Antibody binding to a glycerol dehydratase

The target was a protein from Bacillota listed as a glycerol dehydratase, possibly a single domain of it. Its site was made largely of loops, flanked by helices and strands. Every structure and binding effect described here was inferred by computation rather than observed.

Target sequence: MIIKKPSIFIYTNEPDSAALKETCAGIEEEGLFFELKEMEKSALDELAWHAANDSMLGSGIGIRGNHIALQMRGLDKGYNIQSYQNPTKEQCRKLGANSARAIKKLAFKE

Starting antibody Fv: VH: DVQLQESGPGLVKPSQSLSLTCTVTGYSITSYGDYNWIRQFPGNKLEWMGYIDFKGITAYNPSLKSRISITRDTSKNQFFLQLNSVTTEDTATYYCAIFRTRPQYWGQGTLVTVSA VL: DIVLTQSPTIMSVSPGEKVTLTCSASSSVAKVLLYWYQQKPGSSPKVWIYSASNLASGVPARFSGSGSGTSYSLTISSMEAEDAASYFCLQRSPLSNTFGGGTKLELK

Structure prediction before any mutation:
């Protein structure tokens, strides 16, 4: 029997590999679990919104190519917590950390 | 047109349970959003009590967690508040509300007085 | 939970004066999660500003919202009689919402 742990969801479409790696590292740094799912071609806002709303934690990340967004359940599509076009590795790492820090109610990393 | 209407007893005795119904018209309670109970005390302070969301998942204010229950009946398009073991400090105007990015709809509120 | 502090509880302002209402959070709140409500006696609260700085429909242009992190403000550039009301900030999150304690704005 597999016990499914509450996780931050990351929905991707052809994600930049460095962006994905740094985002995951950011979540792990904060001590929460994440789940990855490659999705059919969809807009960034769709990926992020569905990730957040499918997560038991209500925190989700969309990555499409070099475009990344952090979303939370209860927000409308496009009203993302953070988003970046062509993010740096540091921005990806911080966004990943912030997806967890939002749930823990901690200050965001700048 | 979306309308929310709170209903229930306006007077409750201490140690009893307070039960309220929110009847929603013009918006399905299985539609996206959080279906909230909020109360306002004498002196105007607002307190978020909790919600049931469009998937039926609940979240409660920690200060109320031992006494509160929010449920729904999707066939009647209603959601409910139960607050157990009330005291006079629970006297307030109780609102139901639907929240999204733009909090969209509030009921008019109903006064509940807790008095011996 | 995140605590939102609004002070003072009551503020009296003359017509035409600039008003700044503050909302301080115990920890960082994303702008998209920060709301302001206006409430007049006998009515339910109304969304006045959403996502920290966006005016709700019908809100006069003299209102503005600003801030980030732990410090948010609602500003009225020139006080009018109809602006006398109570103002509340709210933060949202997937597992918890919190209101500030409110500021009652009175016309002097």
């Amino acid at each position: 029997m597999i016990i499914k742990k509450p996780s931050i969801f990351i929905y991707t479409n052809e994600p930049d590999s460095a962006a994905l790696k740094e985002t995951c590292a950011g979540i792990e740094e904060e001590g929460l679990f994440f789940e990855l799912k490659e999705m059919e071609k969809s807009a960034l806002d769709e990926l992020a919104w569905h990730a957040a709303n499918d997560s038991m934690l209500g925190s989700g990340i969309g990555i499409r190519g070099n475009h990344i967004a952090l979303q939370m359940r209860g927000l409308d599509k496009g009203y993302n917590i953070q988003s970046y076009q062509n993010p740096t590795k540091e921005q990806c790492r911080k966004l990943g950390a912030n997806s967890a820090r939002a749930i823990k109610k901690l200050a965001f990393k700048e | 047109d979306v309308q929310l209407q709170e209903s229930g007893p306006g007077l409750v005795k201490p140690s009893q349970s307070l039960s309220l119904t929110c009847t929603v018209t013009g918006y399905s309670i299985t539609s996206y959003g959080d279906y909230n109970w909020i109360r306002q005390f004498p002196g105007n302070k607002l307190e978020w009590m909790g919600y049931i969301d469009f998937k039926g998942i609940t979240a409660y204010n920690p200060s109320l967690k031992s006494r509160i229950s929010i449920t729904r009946d999707t066939s009647k398009n209603q959601f409910f508040l139960q607050l157990n073991s009330v005291t006079t400090e629970d006297t307030a105007t109780y609102y139901c509300a639907i929240f999204r990015t733009r909090p969209q709809y509030w009921g008019q509120g109903t006064l509940v007085t807790v008095s011996a | 939970d995140i605590v939102l502090t609004q002070s003072p509880t009551i503020m009296s302002v003359s017509p035409g004066e600039k008003v700044t209402l503050t909302c301080s959070a115990s920890s960082s709140v994303a702008k998209v999660l920060l709301y302001w409500y206006q409430q007049k006696p006998g009515s339910s609260p109304k969304v006045w500003i959403y996502s920290a700085s966006n005016l709700a429909s019908g809100v006069p242009a003299r209102f503005s919202g600003s801030g980030s992190g732990t410090s948010y403000s609602l500003t009225i550039s020139s006080m009018e009689a109809e602006d006398a009301a109570s103002y509340f900030c709210l933060q949202r999150s997937p597992l918890s919402n919190t209101f500030g304690g409110g500021t009652k704005l009175e016309l002097k």

Antibody residues are marked HC (heavy chain) or LC (light chain) and numbered sequentially along each chain; unmarked residues belong to the target. Each trial was built on the best design so far and compared with it.

1. HC F54Y/P103D changed a CDR-H2 ring that grazed N53 and a CDR-H3 proline with no steady target contact. The pair was predicted to be neutral and was not kept. The new hydroxyl could hydrogen-bond to N53, but this brought no evident net benefit.

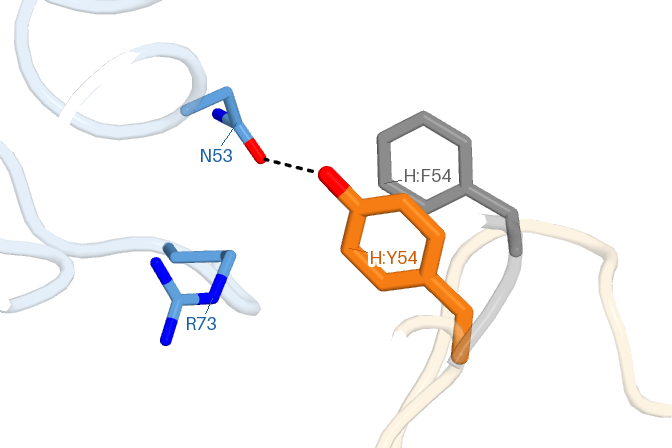
HC F54Y beside N53 and R73, with the old side chain gray, the new one orange and target residues blue. The close-ups each come from a single predicted structure, whose polar contacts are dashed; the text counts only contacts that most of the models share.

2. HC R100G/R102K replaced two CDR-H3 arginines, the first salt-bridged to D76 and the second hydrogen-bonded to Y79. A large loss was predicted. No reliable pose emerged, perhaps because glycine could not pair with D76, although the lysine may have contributed.

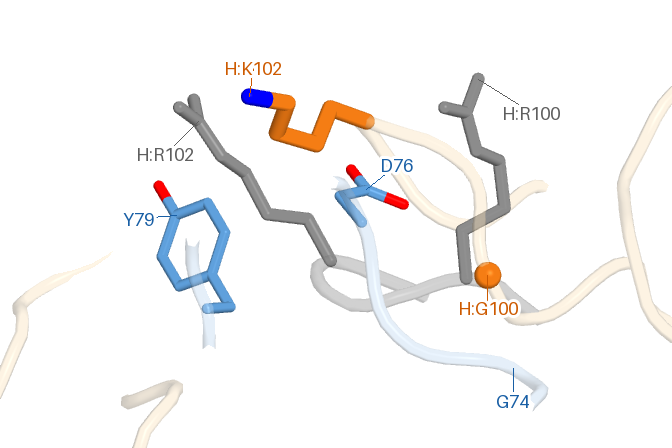
HC R100G/R102K overlaid on the earlier pose, with G74, D76 and Y79.

3. HC F54T and LC S28Q altered the ring near N53 and a CDR-L1 serine resting on A107. The variant ranked lower. Glutamine reached E110, but threonine made no steady contact and HC Y32 lost its hydrogen bond to W49, changes that may have outweighed the new bond.

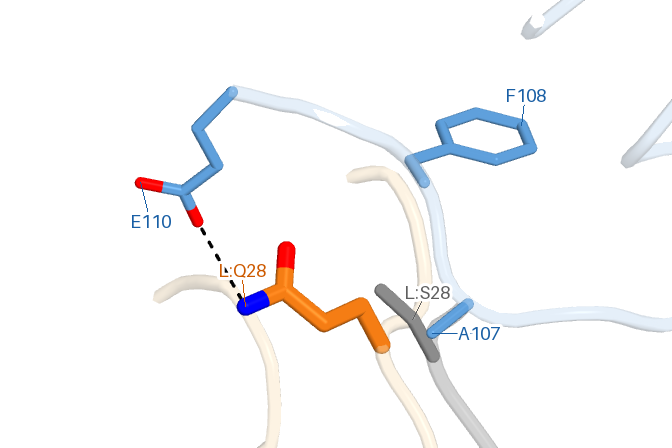
LC S28Q with A107, F108 and E110.

4. HC T101G came with LC S51V. The CDR-H3 threonine had hydrogen-bonded to the D76 backbone and packed against D76 and Y79; the CDR-L2 serine had brushed Y79. Together they were predicted to be very harmful. Valine packed against Y79, while glycine made only a backbone bond to G74, so losing the threonine side chain was a plausible cause.

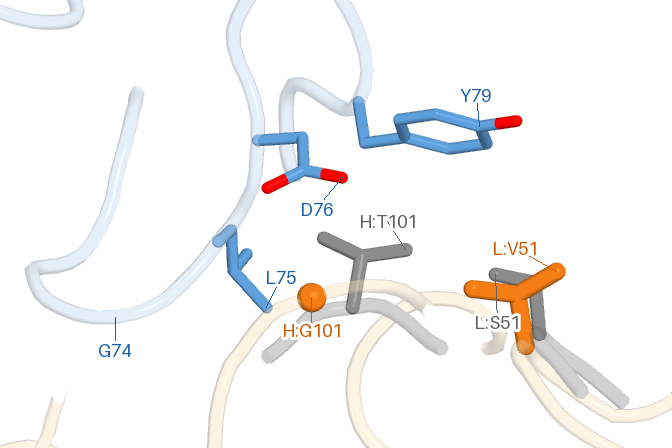
HC T101G and LC S51V with G74, L75, D76 and Y79.

5. LC S51E/S96N replaced serines lightly touching Y79 and, from CDR-L3, K105. This design ranked far lower. Glutamate lay against Y79, asparagine still only grazed K105, and LC A30 left I81. The contacts did not explain so large a drop.

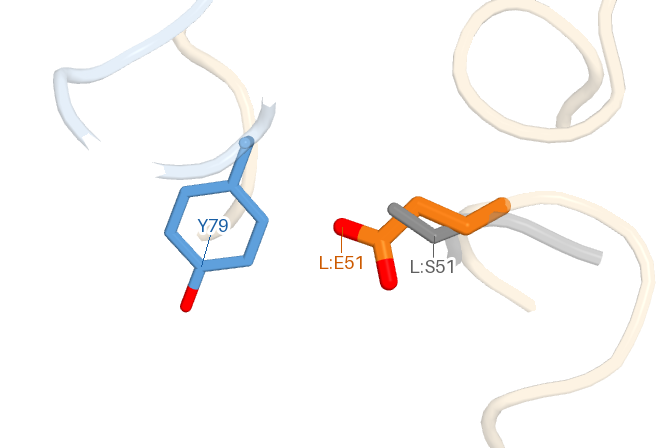
LC S51E next to Y79.

6. HC Y32F was paired with LC A30M. The CDR-H1 tyrosine had packed against and hydrogen-bonded to W49, N53, G74 and L75; the CDR-L1 alanine had touched I81. The result was a predicted gain, and both were carried forward. Phenylalanine gave up the hydrogen bonds but packed against W49, G74, L75 and D76. Methionine spanned I81, Q82 and F108, and HC Y51 gained a bond to R73. Better nonpolar coverage may have helped, though neither mutation was tested alone.

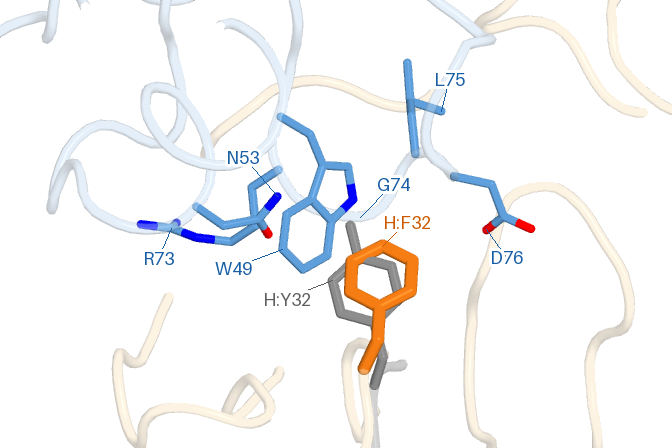
HC Y32F among W49, N53, R73, G74, L75 and D76.

7. HC T101E and LC S93G changed the threonine bonded to D76 and a CDR-L3 serine skimming M72, A102 and K105. The combination was predicted to be strongly deleterious. Glutamate packed against L75, D76 and Y79 without threonine's bonds to D76, and may have been repelled by that aspartate. Glycine only grazed M72.

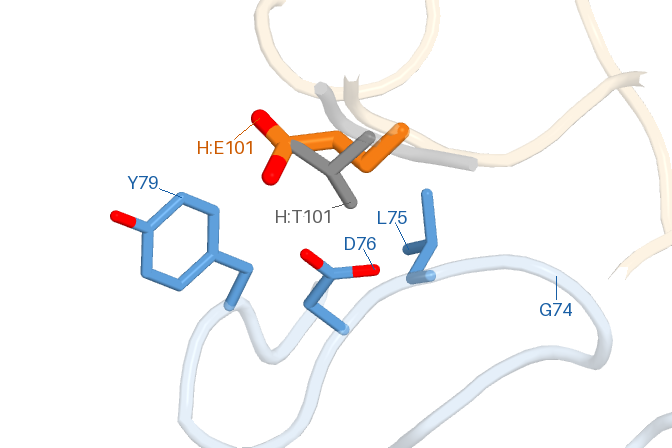
HC T101E with G74, L75, D76 and Y79.

8. LC S93G alone removed the same serine side chain near M72, A102 and K105. It was predicted to be beneficial and was kept, implicating the glutamate in trial 7. Glycine made almost no contact, while LC L33 shifted from L75 to F108. Extra room or backbone freedom may have let the loops settle.

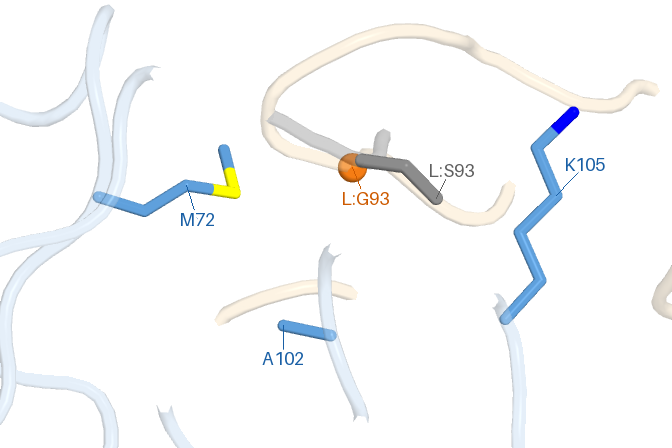
LC S93G near M72, A102 and K105.

9. HC R100P and LC S96V replaced the arginine paired with D76 and a serine at the edge of K105. The prediction was a large loss, with no dependable pose. As in trial 2, the salt bridge could no longer form, a likely though unisolated cause.

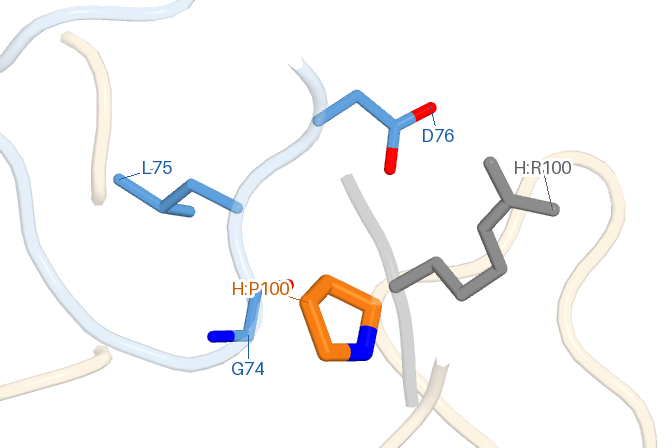
HC R100P overlaid on the earlier pose, with G74, L75 and D76.

10. HC K55M and LC G93S changed a CDR-H2 lysine, then bonded to the N53 backbone and salt-bridged to D54, and the glycine near M72. The variant ranked far lower and could not be placed confidently. The serine merely restored the trial 6 state, so the missing lysine probably mattered: methionine cannot make those polar bonds.

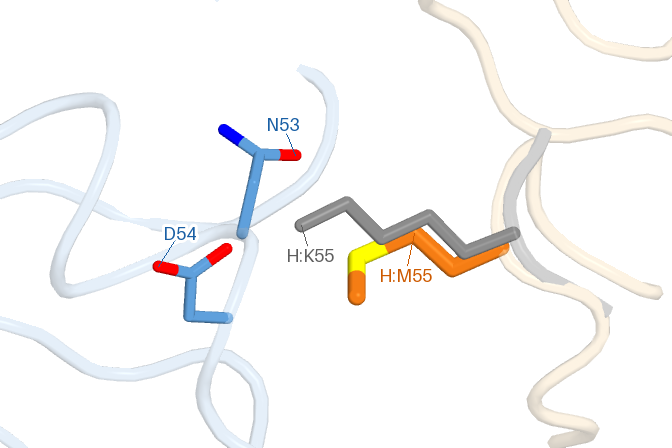
HC K55M overlaid on the earlier pose, with N53 and D54.

11. HC T101R, by itself, lengthened the residue held against D76 and Y79. It was predicted to be very harmful. Arginine packed against L75 and Y79, but the side-chain bond to the D76 backbone vanished, and HC R102 and LC V32 lost contacts with Y79. Fit apparently mattered more here than complementary charge.

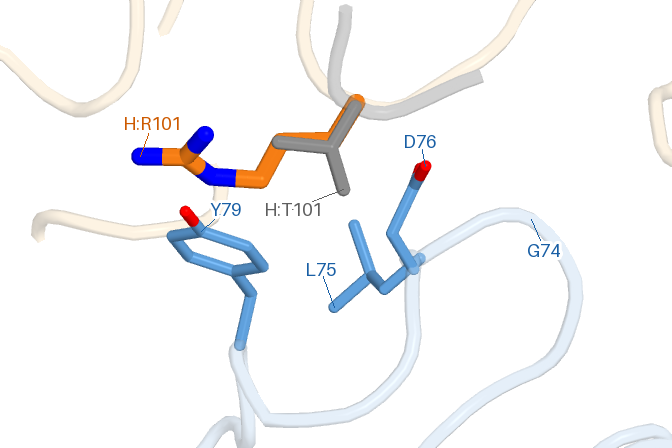
HC T101R with G74, L75, D76 and Y79.

12. HC F54Y/F99W enlarged a ring now packed against W49 and N53 and a CDR-H3 ring grazing G74. A loss was predicted. Tyrosine made only faint contact, and tryptophan added none. Since HC F54Y had appeared in a neutral pair, the tryptophan or the changed surroundings may have been responsible.

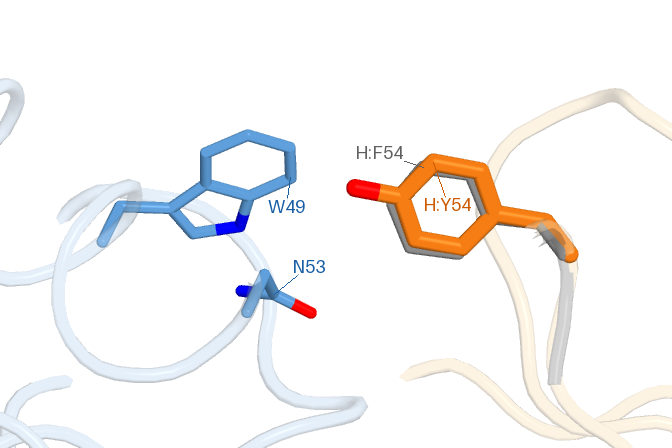
HC F54Y beside W49 and N53.

13. HC D34L and LC L34I changed a CDR-H1 aspartate brushing R73 and G74 and a CDR-L1 leucine without steady target contact. The pair was predicted to be helpful, and both were retained. The new leucine packed against R73 and G74, perhaps suiting a sheltered spot better than a charge did. Isoleucine stayed off the target, though LC S28 gained a backbone bond to F108, so either mutation could have contributed.

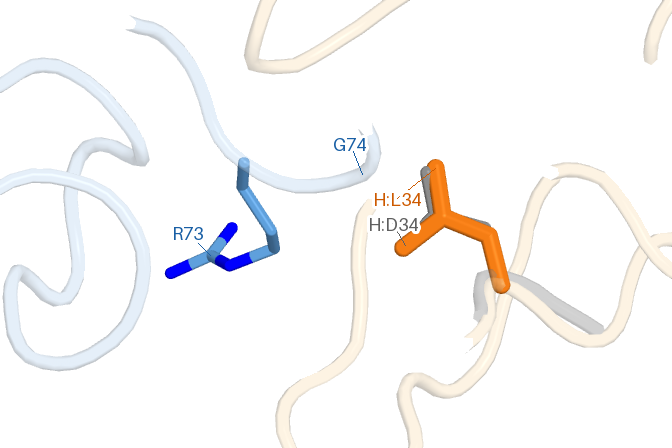
HC D34L with R73 and G74.

14. LC L33F/L95M replaced a CDR-L1 leucine against M72, I81 and F108 and a CDR-L3 leucine against L57. This variant ranked lower. Both kept their partners, but LC M30 left I81 and LC S28 lost its bond to F108. Despite new contacts elsewhere, the larger ring may have displaced CDR-L1.

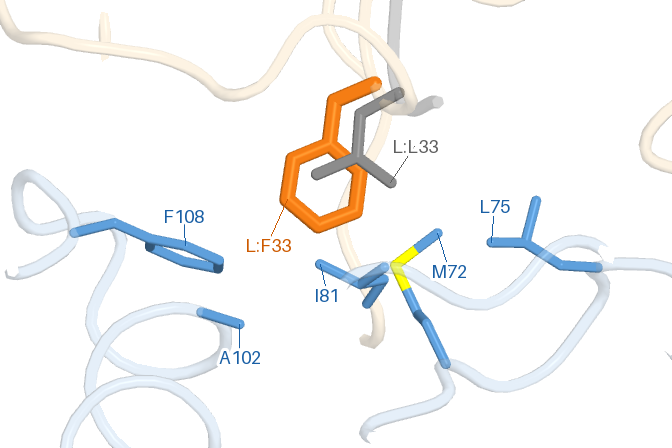
LC L33F among M72, L75, I81, A102 and F108.

15. LC G93A/P94G altered the glycine near M72 and a CDR-L3 proline nestled against G58, M72, A102 and I103. The change was predicted to be deleterious. The new glycine bonded through its backbone to R73 but lost all of proline's packing, a likely cost; alanine still only grazed M72.

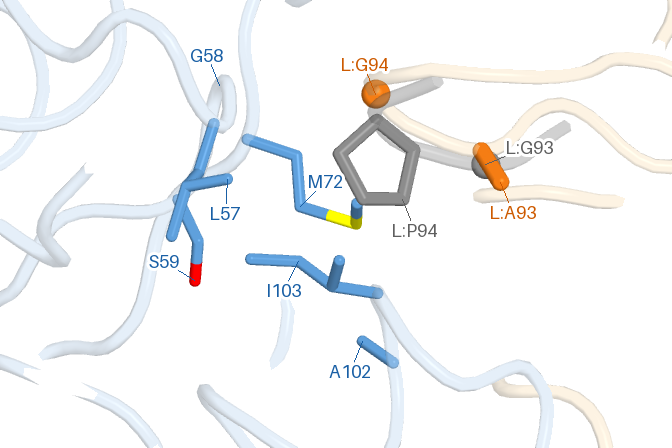
LC G93A/P94G with L57, G58, S59, M72, A102 and I103.

16. HC T101G and LC S96K replaced the threonine at D76 and a serine now hydrogen-bonded to K105. The outcome was a predicted loss. Glycine again bonded only to the G74 backbone. The new lysine lay against K105, and LC D1 lost its salt bridge there, so like charges may have added to the cost.

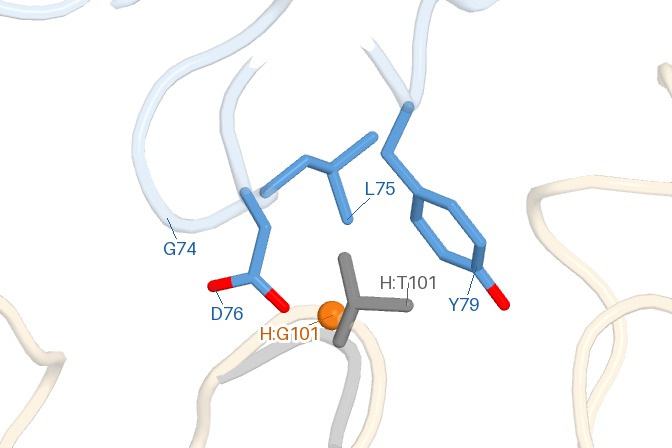
HC T101G with G74, L75, D76 and Y79.

17. HC I57L and LC Y50F changed a CDR-H2 isoleucine against M56 and R73 and a framework tyrosine against Y79. They were predicted to be harmless, with no gain, and were not kept. Leucine made looser contact, while phenylalanine still packed against Y79, suggesting that the hydroxyl was dispensable.

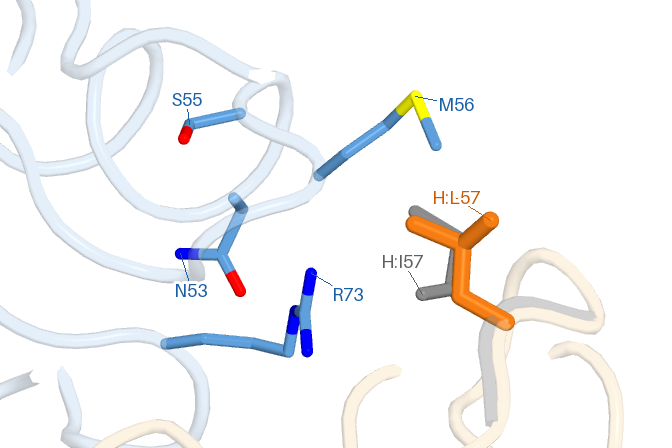
HC I57L near N53, S55, M56 and R73.

18. HC T101Y and LC P94V replaced the threonine at D76 and the proline reaching I103. The design ranked lower. Tyrosine packed against L75, D76 and Y79 but lacked threonine's bond to the D76 backbone, and valine no longer reached I103. Either could have accounted for the drop.

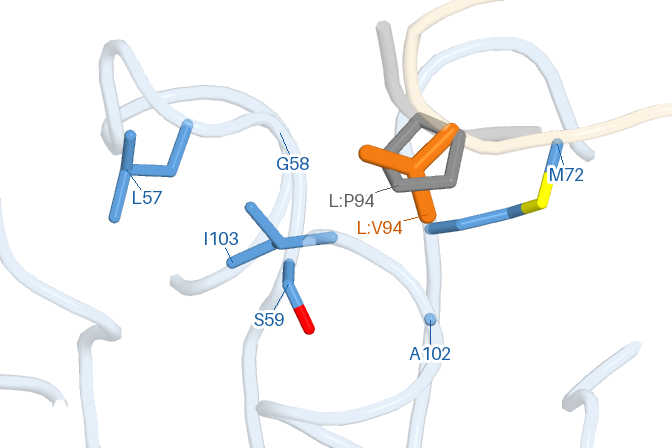
LC P94V with L57, G58, S59, M72, A102 and I103.

The overall best was the trial 13 design, carrying HC Y32F/D34L and LC A30M/L34I/S93G. It ranked far higher than the start, with a confidently predicted interface.

Final sequence: VH: DVQLQESGPGLVKPSQSLSLTCTVTGYSITSFGLYNWIRQFPGNKLEWMGYIDFKGITAYNPSLKSRISITRDTSKNQFFLQLNSVTTEDTATYYCAIFRTRPQYWGQGTLVTVSA VL: DIVLTQSPTIMSVSPGEKVTLTCSASSSVMKVLIYWYQQKPGSSPKVWIYSASNLASGVPARFSGSGSGTSYSLTISSMEAEDAASYFCLQRGPLSNTFGGGTKLELK

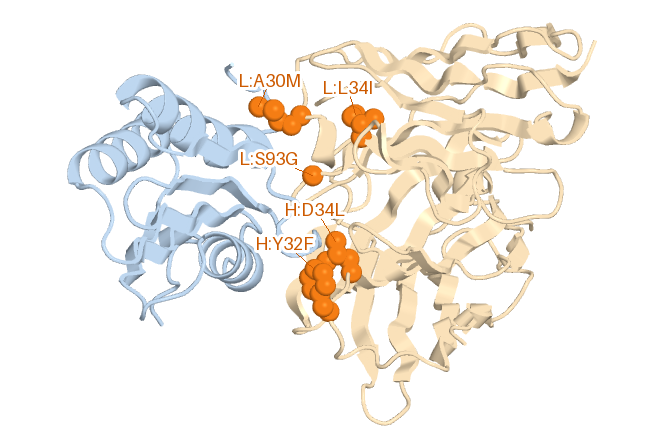
The final complex, with the target pale blue, the antibody pale orange and side chains differing from the start as orange spheres.

The predictions favored a polar core around D76 and Y79, held by arginine at HC R100 and HC R102 and by the small hydroxyl side chain of HC T101, whose every replacement came with a lower rank. HC K55 supplied a positive charge for D54, HC D53 a negative one for R73, and LC D1 another for K105.

Around these, the predictions favored fitted nonpolar side chains: HC F32 against W49 and L75, HC L34 against R73 and G74, LC M30 and LC L33 over I81 and F108, and LC P94 against M72 and I103, with LC G93 leaving room beside it. They argued against removing the charges that paired with D76 and D54, placing like charges beside D76 or K105, and adding bulk where the packing was already snug.